Q: An arginine on one of the target's helices sits right beside a patch of leucine and valine. The protein is a DUF2240 family member from Thermoplasmata, possibly just one domain, and its partner is a 92-residue minibinder.

Target: MNELKTLVAFVFQRSGKEKMKEKDFYMLLSFELGWLTPGEGLKVIEKAIEENLMERENGELRPTFDHKSEEIPLGFTFNREMLGEMEGDLFTRICAKIVNDGGTGEKKVRGEIQRMAERLHVYPEVAALVVARKNNIDIGEFMDEAKRFVEES

Starting binder: SEEDEEEEILVIKKAYEEYRRKLKDLLDMLEEEEEEEEEEEEEEEESSSSSEELEEMLEEAENFFSSFRNRMLKRAKKSSSPVAAVIAYLFQ

Modelled complex:
């Protein structure tokens, strides 16, 4: 999450603008910087809006936070592996749902999942589903993917 | 012999398939219990059995996977280094 906020700040600091068109945002990440494809840049936009780091208004994007004060690490880059970690892996999405729907801190949730995985001797992804179920979190959206994950592991 | 090792590796891979099948069974049971709990919530809060049913299911899973892990560890101790490495790779 910090990497996504940092990315948004980087883009707007680099542009010097308070708003920019979606096309300019994802074209910067793709053709100018070469960090992502245009499609991956679109996923970054949607994720940033979902996380309330940007707002979309009339086809333009603006940050929701003080992007000018955000410190950008030297050598900062953003790549598809970082994007995949935010959207792609099953464990991270289950963990996020438990945190968001359960109102419990991420560190506590990850610890509970680790203890369950050790107890049951199962993959962390399966343990995360067990923990979600114990916390009365709806897991239906993950079940087809989880079964494919188990088949492919 | 190399032929004996290959046969043992095939047995181990089949055991690993059983492990994965049991994981899928656990996922199926989690999905089924969630559906039952939703129906019971509509019906009555005095019914308190769903948490106990989940814990019983987890105890059964724990027993199965612990026993399975112990059997595979014993097999690894008796096996040649290549076979033991396969067991370690698959069952981490």
């Amino acid at each position: 999450m910090n990497e996504l906020k940092t990315l948004v700040a980087f883009v707007f600091q680099r542009s010097g603008k308070e708003k920019m068109k979606e096309k300019d945002f994802y074209m910067l990440l793709s053709f100018e910087l070469g960090w992502l494809t245009p499609g991956e840049g679109l996923k970054v936009i949607e994720k940033a809006i979902e996380e309330n780091l940007m707002e979309r208004e009339n086809g333009e994007l603006r940050p929701t936070f003080d992007h000018k004060s955000e410190e950008i690490p030297l050598g900062f880059t953003f790549n598809r592996e970082m994007l995949g970690e935010m959207e792609g892996d099953l464990f991270t999405r289950i963990c996020a749902k438990i945190v968001n729907d359960g109102g419990t801190g991420e560190k506590k949730v990850r610890g509970e999942i680790q203890r369950m995985a050790e107890r049951l001797h199962v993959y962390p992804e399966v343990a995360a589903l067990v923990v979600a179920r114990k916390n009365n979190i709806d897991i239906g959206e993950f079940m087809d993917e989880a079964k494919r994950f188990v088949e492919e592991s | 012999s190399e032929e004996d090792e290959e046969e043992e590796i095939l047995v181990i891979k089949k055991a690993y398939e059983e492990y994965r099948r049991k994981l899928k069974d656990l996922l199926d049971m989690l999905e089924e219990e969630e559906e039952e709990e939703e129906e019971e919530e509509e019906e009555e809060e005095e019914s308190s059995s769903s948490s106990e049913e989940l814990e019983e299911m987890l105890e059964e899973a724990e027993n199965f996977f612990s026993s399975f892990r112990n059997r595979m560890l014993k097999r690894a101790k008796k096996s040649s280094s290549p076979v033991a490495a396969v067991i370690a790779y698959l069952f981490q």

How do they meet?

A: The binder's first two helices lie across that patch, with Leu30 and Leu54 against the arginine, Arg133. Every structure and outcome here comes from computation, with nothing measured in an assay. Substitutions are always in the binder, and residues numbered above 100 are the target's.

Q: Leu54, on the second helix, rests against Arg133 and Lys134. Does glutamine in its place gain or lose affinity?

A: It loses predicted affinity, so the start remains the working design. Glutamine touches only Lys134. Leucine probably suits the greasy stems of these basic side chains better.

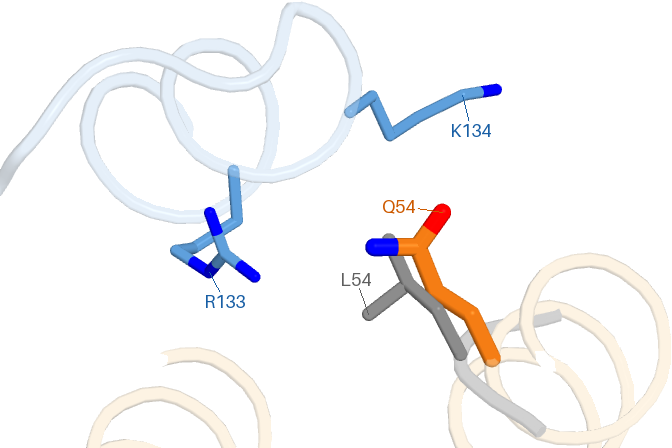
Glutamine in place of Leu54 near Arg133 and Lys134, with the old side chain gray, the new one orange and target residues blue. Here and below, any dashes link polar atoms that lie close in one sampled model; the text counts only contacts that most of the models share.

Q: Arg20, on the first helix, touches Val150 and hydrogen-bonds to the backbone of Glu151 and Ser153; Glu55 pairs with Arg119. Do tyrosine in place of Arg20 and isoleucine in place of Glu55 improve recognition?

A: No, predicted recognition worsens sharply, and the variant cannot be placed reliably on the target. Losing either polar anchor could be responsible.

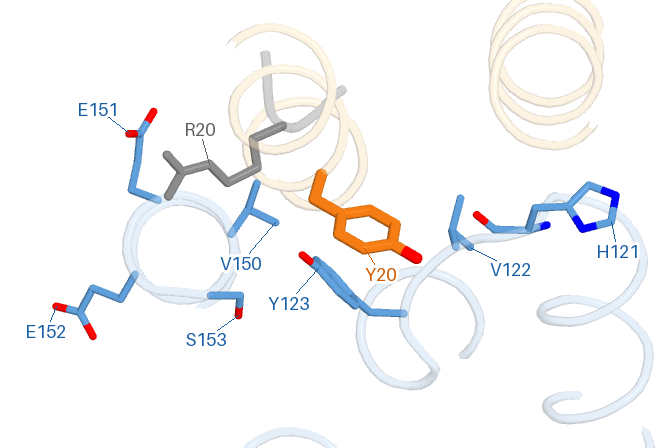
Tyrosine in place of Arg20, overlaid on the earlier pose, near Tyr123, Val150, Glu151 and Ser153.

Q: Tyr19 lies against Tyr123 and hydrogen-bonds to the His121 backbone, while Asp28 forms a salt bridge with Lys147. Do serine in place of Tyr19 and asparagine in place of Asp28 favour binding?

A: They strongly disfavour it in the prediction, and no trustworthy arrangement emerges. Serine lacks the ring and asparagine the charge, but their effects cannot be separated.

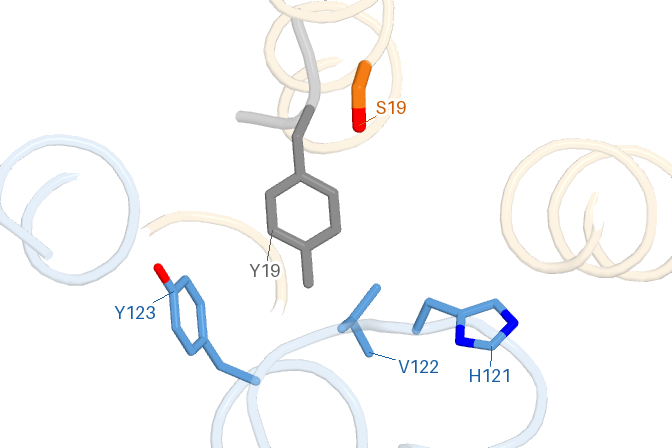
Serine in place of Tyr19, near His121, Val122 and Tyr123.

Q: Lys24 leans on Lys147. What does isoleucine in its place do to affinity?

A: Predicted affinity rises, and this becomes the working design. Isoleucine keeps that contact and adds Val150, though Arg20 loses its bond to Glu151. The gain plausibly comes from covering nonpolar surface and removing a positive charge beside Lys147.

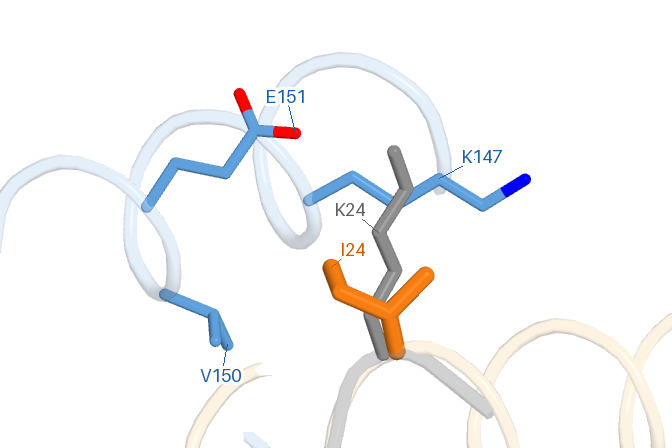
Isoleucine in place of Lys24, near Lys147, Val150 and Glu151.

Q: Leu90, on the third helix, has no lasting contact with the target. Does tyrosine in its place improve recognition?

A: No; predicted recognition is essentially unaffected. Tyrosine makes no stable contact either, and is not kept.

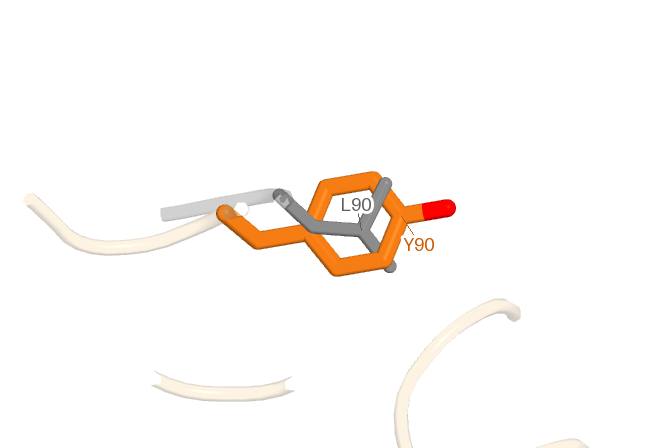
Tyrosine in place of Leu90, with no target residue near enough to draw.

Q: Glu33 hydrogen-bonds through its backbone to Arg133, and Leu58 sits on Leu120 and Val130. Do leucine in place of Glu33 and methionine in place of Leu58 favour binding?

A: They heavily disfavour modelled binding. The backbone bond survives, methionine trades Leu120 for Met116, and Tyr16 loses its hydrogen bond to Tyr123. Altered packing or the missing negative charge near Arg133 might explain it.

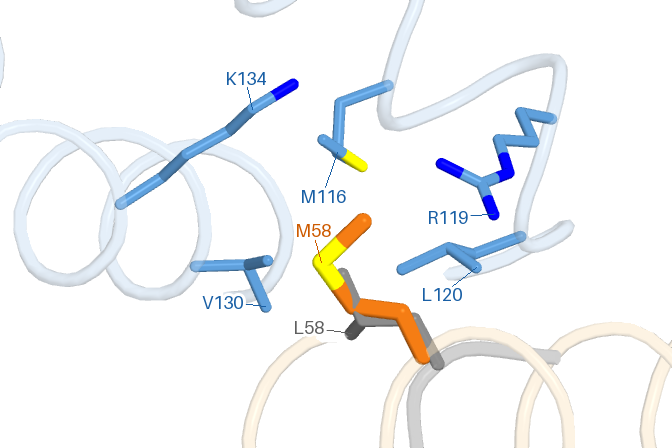
Methionine in place of Leu58, near Met116, Leu120 and Val130.

Q: Ile24 contacts Lys147 and Val150, while Leu26 just grazes Val126. With valine in place of Ile24 and methionine in place of Leu26, is affinity gained or lost?

A: Much predicted affinity is lost. Valine keeps both partners, methionine brushes Leu120, Val126 and Val130, and Glu33 loses its backbone bond to Arg133. These small shifts don't explain so large a drop, or say which substitution causes it.

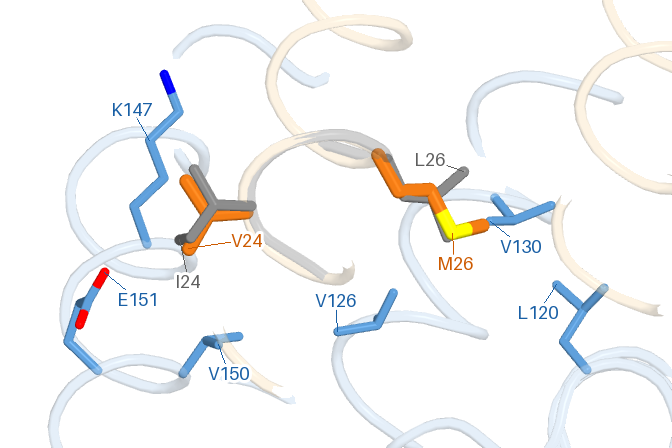
Valine in place of Ile24 and methionine in place of Leu26, near Leu120, Val126, Val130, Lys147 and Val150.

Q: Leu23 nestles against Val122, Tyr123 and Val150. Does glutamine in its place improve recognition?

A: Yes, predicted recognition improves, and the working design takes it on. Glutamine gives up Val150, keeps the other two and hydrogen-bonds to the Tyr123 backbone. It likely satisfies a polar group in the target's loop, which leucine cannot do.

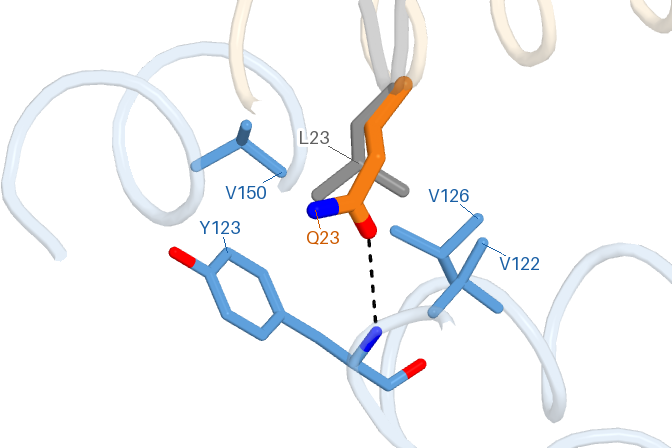
Glutamine in place of Leu23, with the old binder overlaid on the new pose, near Val122, Tyr123 and Val150.

Q: Glu34 touches Arg133 and sits near the similarly charged Asp138. Does asparagine in its place favour binding or disfavour it?

A: Neither, the prediction suggests, so glutamate stays. Asparagine hydrogen-bonds to Arg133, Asp138 and the Ile139 backbone. Those bonds and the relieved repulsion may only offset the lost attraction to Arg133.

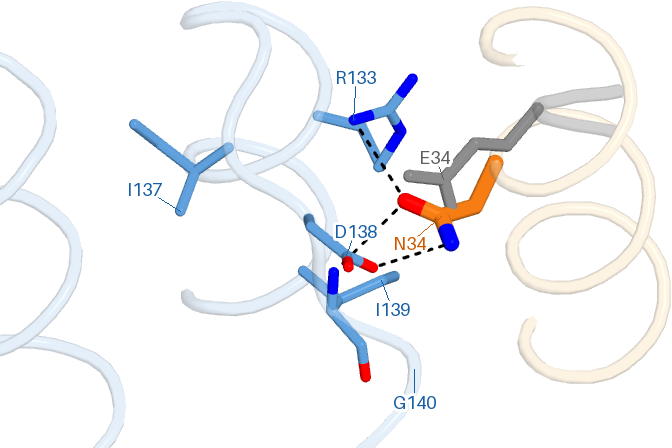
Asparagine in place of Glu34, near Arg133, Asp138 and Ile139.

Q: Glu59 only skims Arg119. Does phenylalanine in its place gain or lose affinity?

A: Neither; predicted affinity is conserved, and the working design is unchanged. The ring also just skims Arg119, probably burying too little to matter.

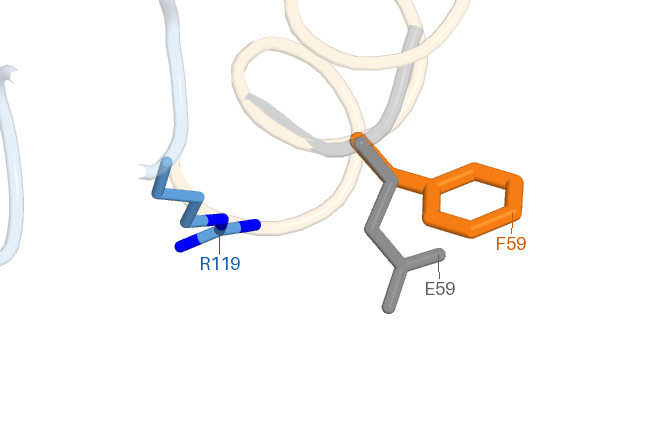
Phenylalanine in place of Glu59, near Arg119.

Q: Glu31 lies on Met143 and forms a salt bridge with Lys147. Does aspartate in its place improve recognition?

A: No, computed recognition stays about level, and glutamate remains. The shorter acid keeps Met143 but loses the bridge, which seems dispensable, perhaps because Asp28 also pairs with Lys147.

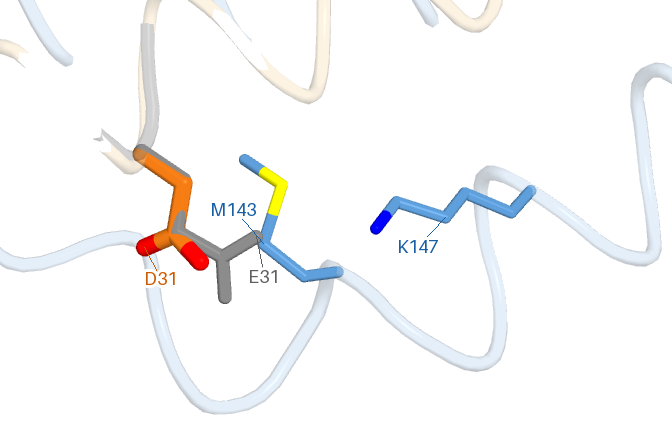
Aspartate in place of Glu31, near Met143 and Lys147.

Q: Does lysine in place of Glu59, at the fringe of Arg119, favour binding?

A: It seems neutral for predicted binding and is not adopted. Contact with Arg119 stays marginal, so this position appears too peripheral for even a reversed charge to count.

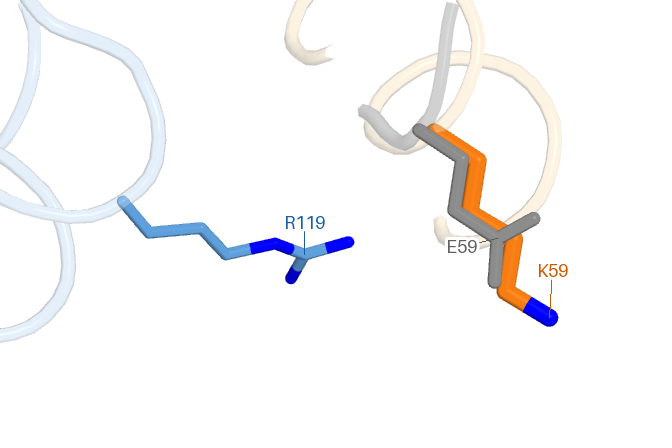
Lysine in place of Glu59, near Arg119.

Q: Leu73, on the second helix, has no consistent partner on the target. What does alanine in its place do to affinity?

A: Predicted affinity is conserved, and leucine stays. Alanine finds no regular partner either, so the interface presumably has no use for bulk here.

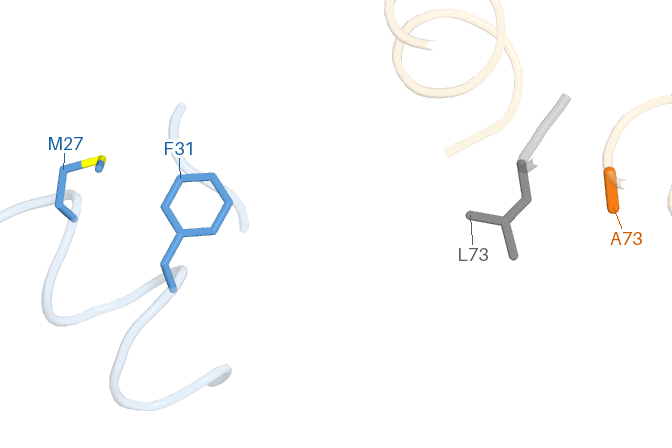
Alanine in place of Leu73, with the target's Met27 and Phe31.

Q: Leu26 now lightly brushes Leu120, Val126 and Val130. Does tryptophan in its place improve recognition?

A: No, predicted recognition is far worse. Tryptophan presses on all three, but Tyr19 comes off Tyr123 and Leu27 off Leu129. The large ring may wedge the helix out of position, so filling one spot costs contacts elsewhere.

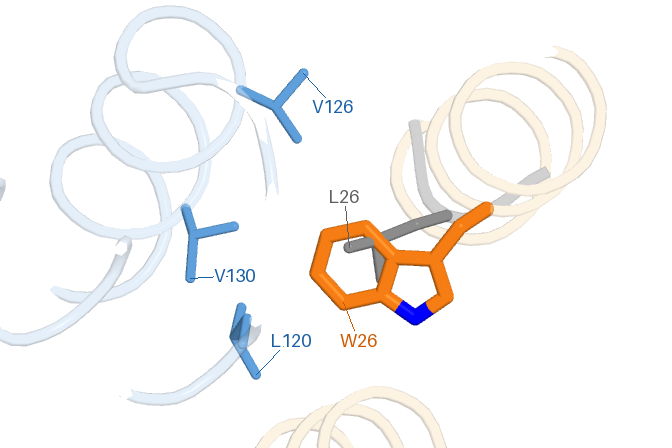
Tryptophan in place of Leu26, near Leu120, Val126 and Val130.

Q: Arg20 touches Val150 and Glu151 and bonds to the Ser153 backbone; Glu38 has no persistent contact. Do lysine in place of Arg20 and lysine in place of Glu38 favour binding?

A: They favour predicted binding, and both enter the working design. Lys20 keeps Val150 and bonds to the backbone of both Glu151 and Ser153. Lys38 grazes Asp138, and Glu34 gains a salt bridge with Arg133. Better backbone bonding or a friendlier charge near Asp138 could contribute, but neither substitution is tested alone.

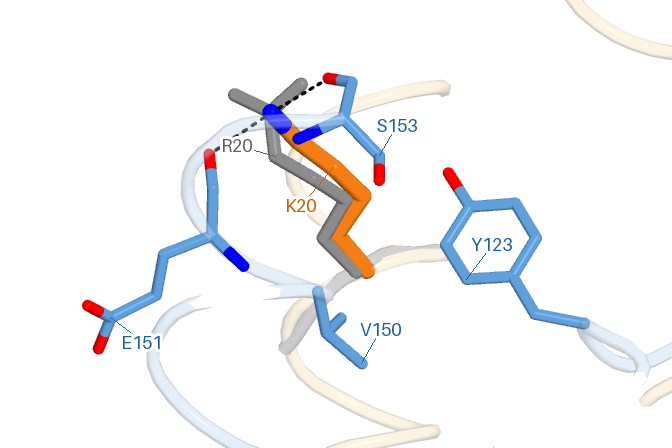
Lysine in place of Arg20, near Tyr123, Val150, Glu151 and Ser153.

Q: Glu34 now pairs with Arg133, touches Asp138 and bonds to the Ile139 backbone, while Lys78 has no steady partner. With asparagine in place of Glu34 and isoleucine in place of Lys78, is affinity gained or lost?

A: Neither; predicted affinity holds, and neither is kept. Asparagine again hydrogen-bonds to Arg133, Asp138 and the Ile139 backbone, apparently a fair exchange for the salt bridge. Isoleucine makes no lasting contact.

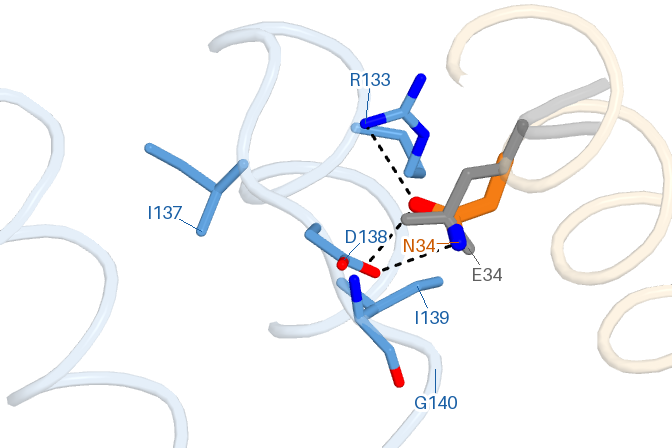
Asparagine in place of Glu34, with Arg133, Asp138 and Ile139.

Q: Arg69 rests on His121. Does histidine in its place improve recognition?

A: No; modelled recognition is about the same, so arginine stays. Histidine rests there too, suggesting that this contact needs no positive charge.

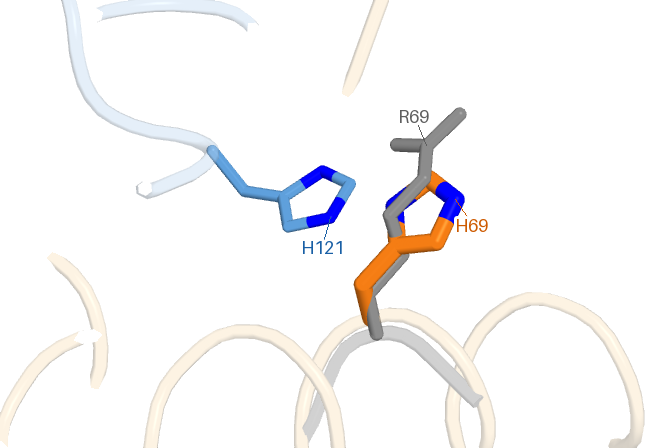
Histidine in place of Arg69, near His121.

Q: Leu30 fits against Leu129, Val130 and Arg133. Does phenylalanine in its place favour binding?

A: It disfavours predicted binding and is dropped. The ring keeps Val130 and Arg133 but swaps Leu129 for Met143, and Glu34 loses its salt bridge with Arg133. Phenylalanine is probably too bulky to sit here without disturbing its neighbours.

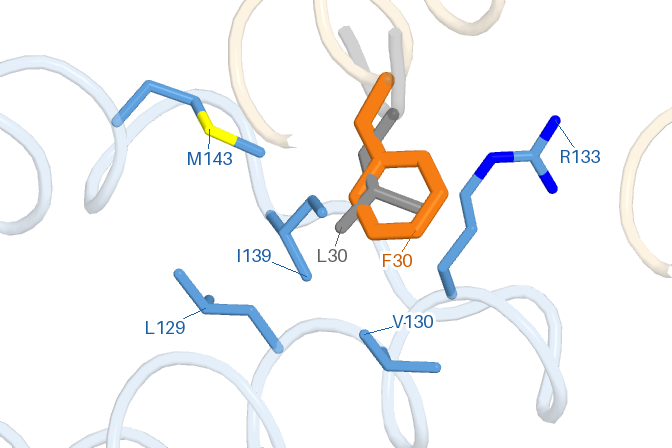
Phenylalanine in place of Leu30, near Leu129, Val130, Arg133 and Met143.

Q: Which design comes out best?

A: The one carrying Lys20, Gln23, Ile24 and Lys38. It is predicted to bind far better than the start, with a confidently modelled interface.

Final binder: SEEDEEEEILVIKKAYEEYKRKQIDLLDMLEEEEEEEKEEEEEEEESSSSSEELEEMLEEAENFFSSFRNRMLKRAKKSSSPVAAVIAYLFQ

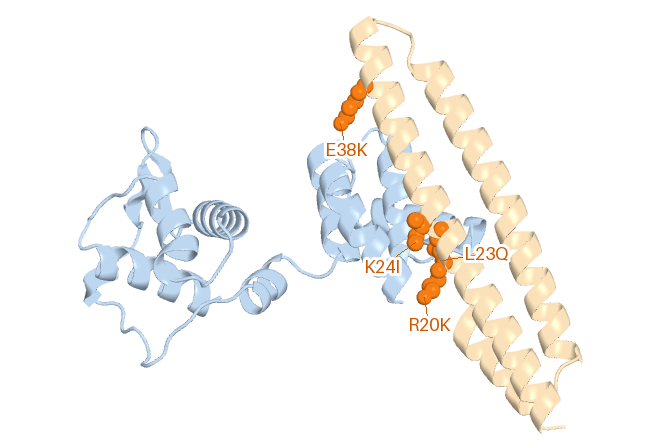
The final complex, with the target pale blue, the binder pale orange and side chains that differ from the start as orange spheres.

Q: What does this target want from a binder?

A: The predictions favour an aliphatic centre with polar partners around it. Binder leucines 27, 30, 54 and 58 cover the surface around Val126, Leu129, Val130, Met143 and the stems of Arg133 and Lys134. Isoleucine suits position 24, beside Val150, and glutamine suits 23, where the Tyr123 backbone offers a hydrogen bond. Lysines at 20 and 38 are favoured as a pair.

The best model also keeps Tyr16 and Tyr19 against Tyr123, and acids facing Arg119, Arg133 and Lys147, although not every salt bridge is needed: aspartate at 31 and asparagine at 34 do about as well as glutamate. Positions 59, 69, 73, 78 and 90 tolerate the substitutions tried.

The predictions argue against large rings at 26 or 30 and glutamine at 54. The paired changes at 20 and 55, 19 and 28, 33 and 58, and 24 and 26 are also best avoided, though the blame within each pair is unresolved.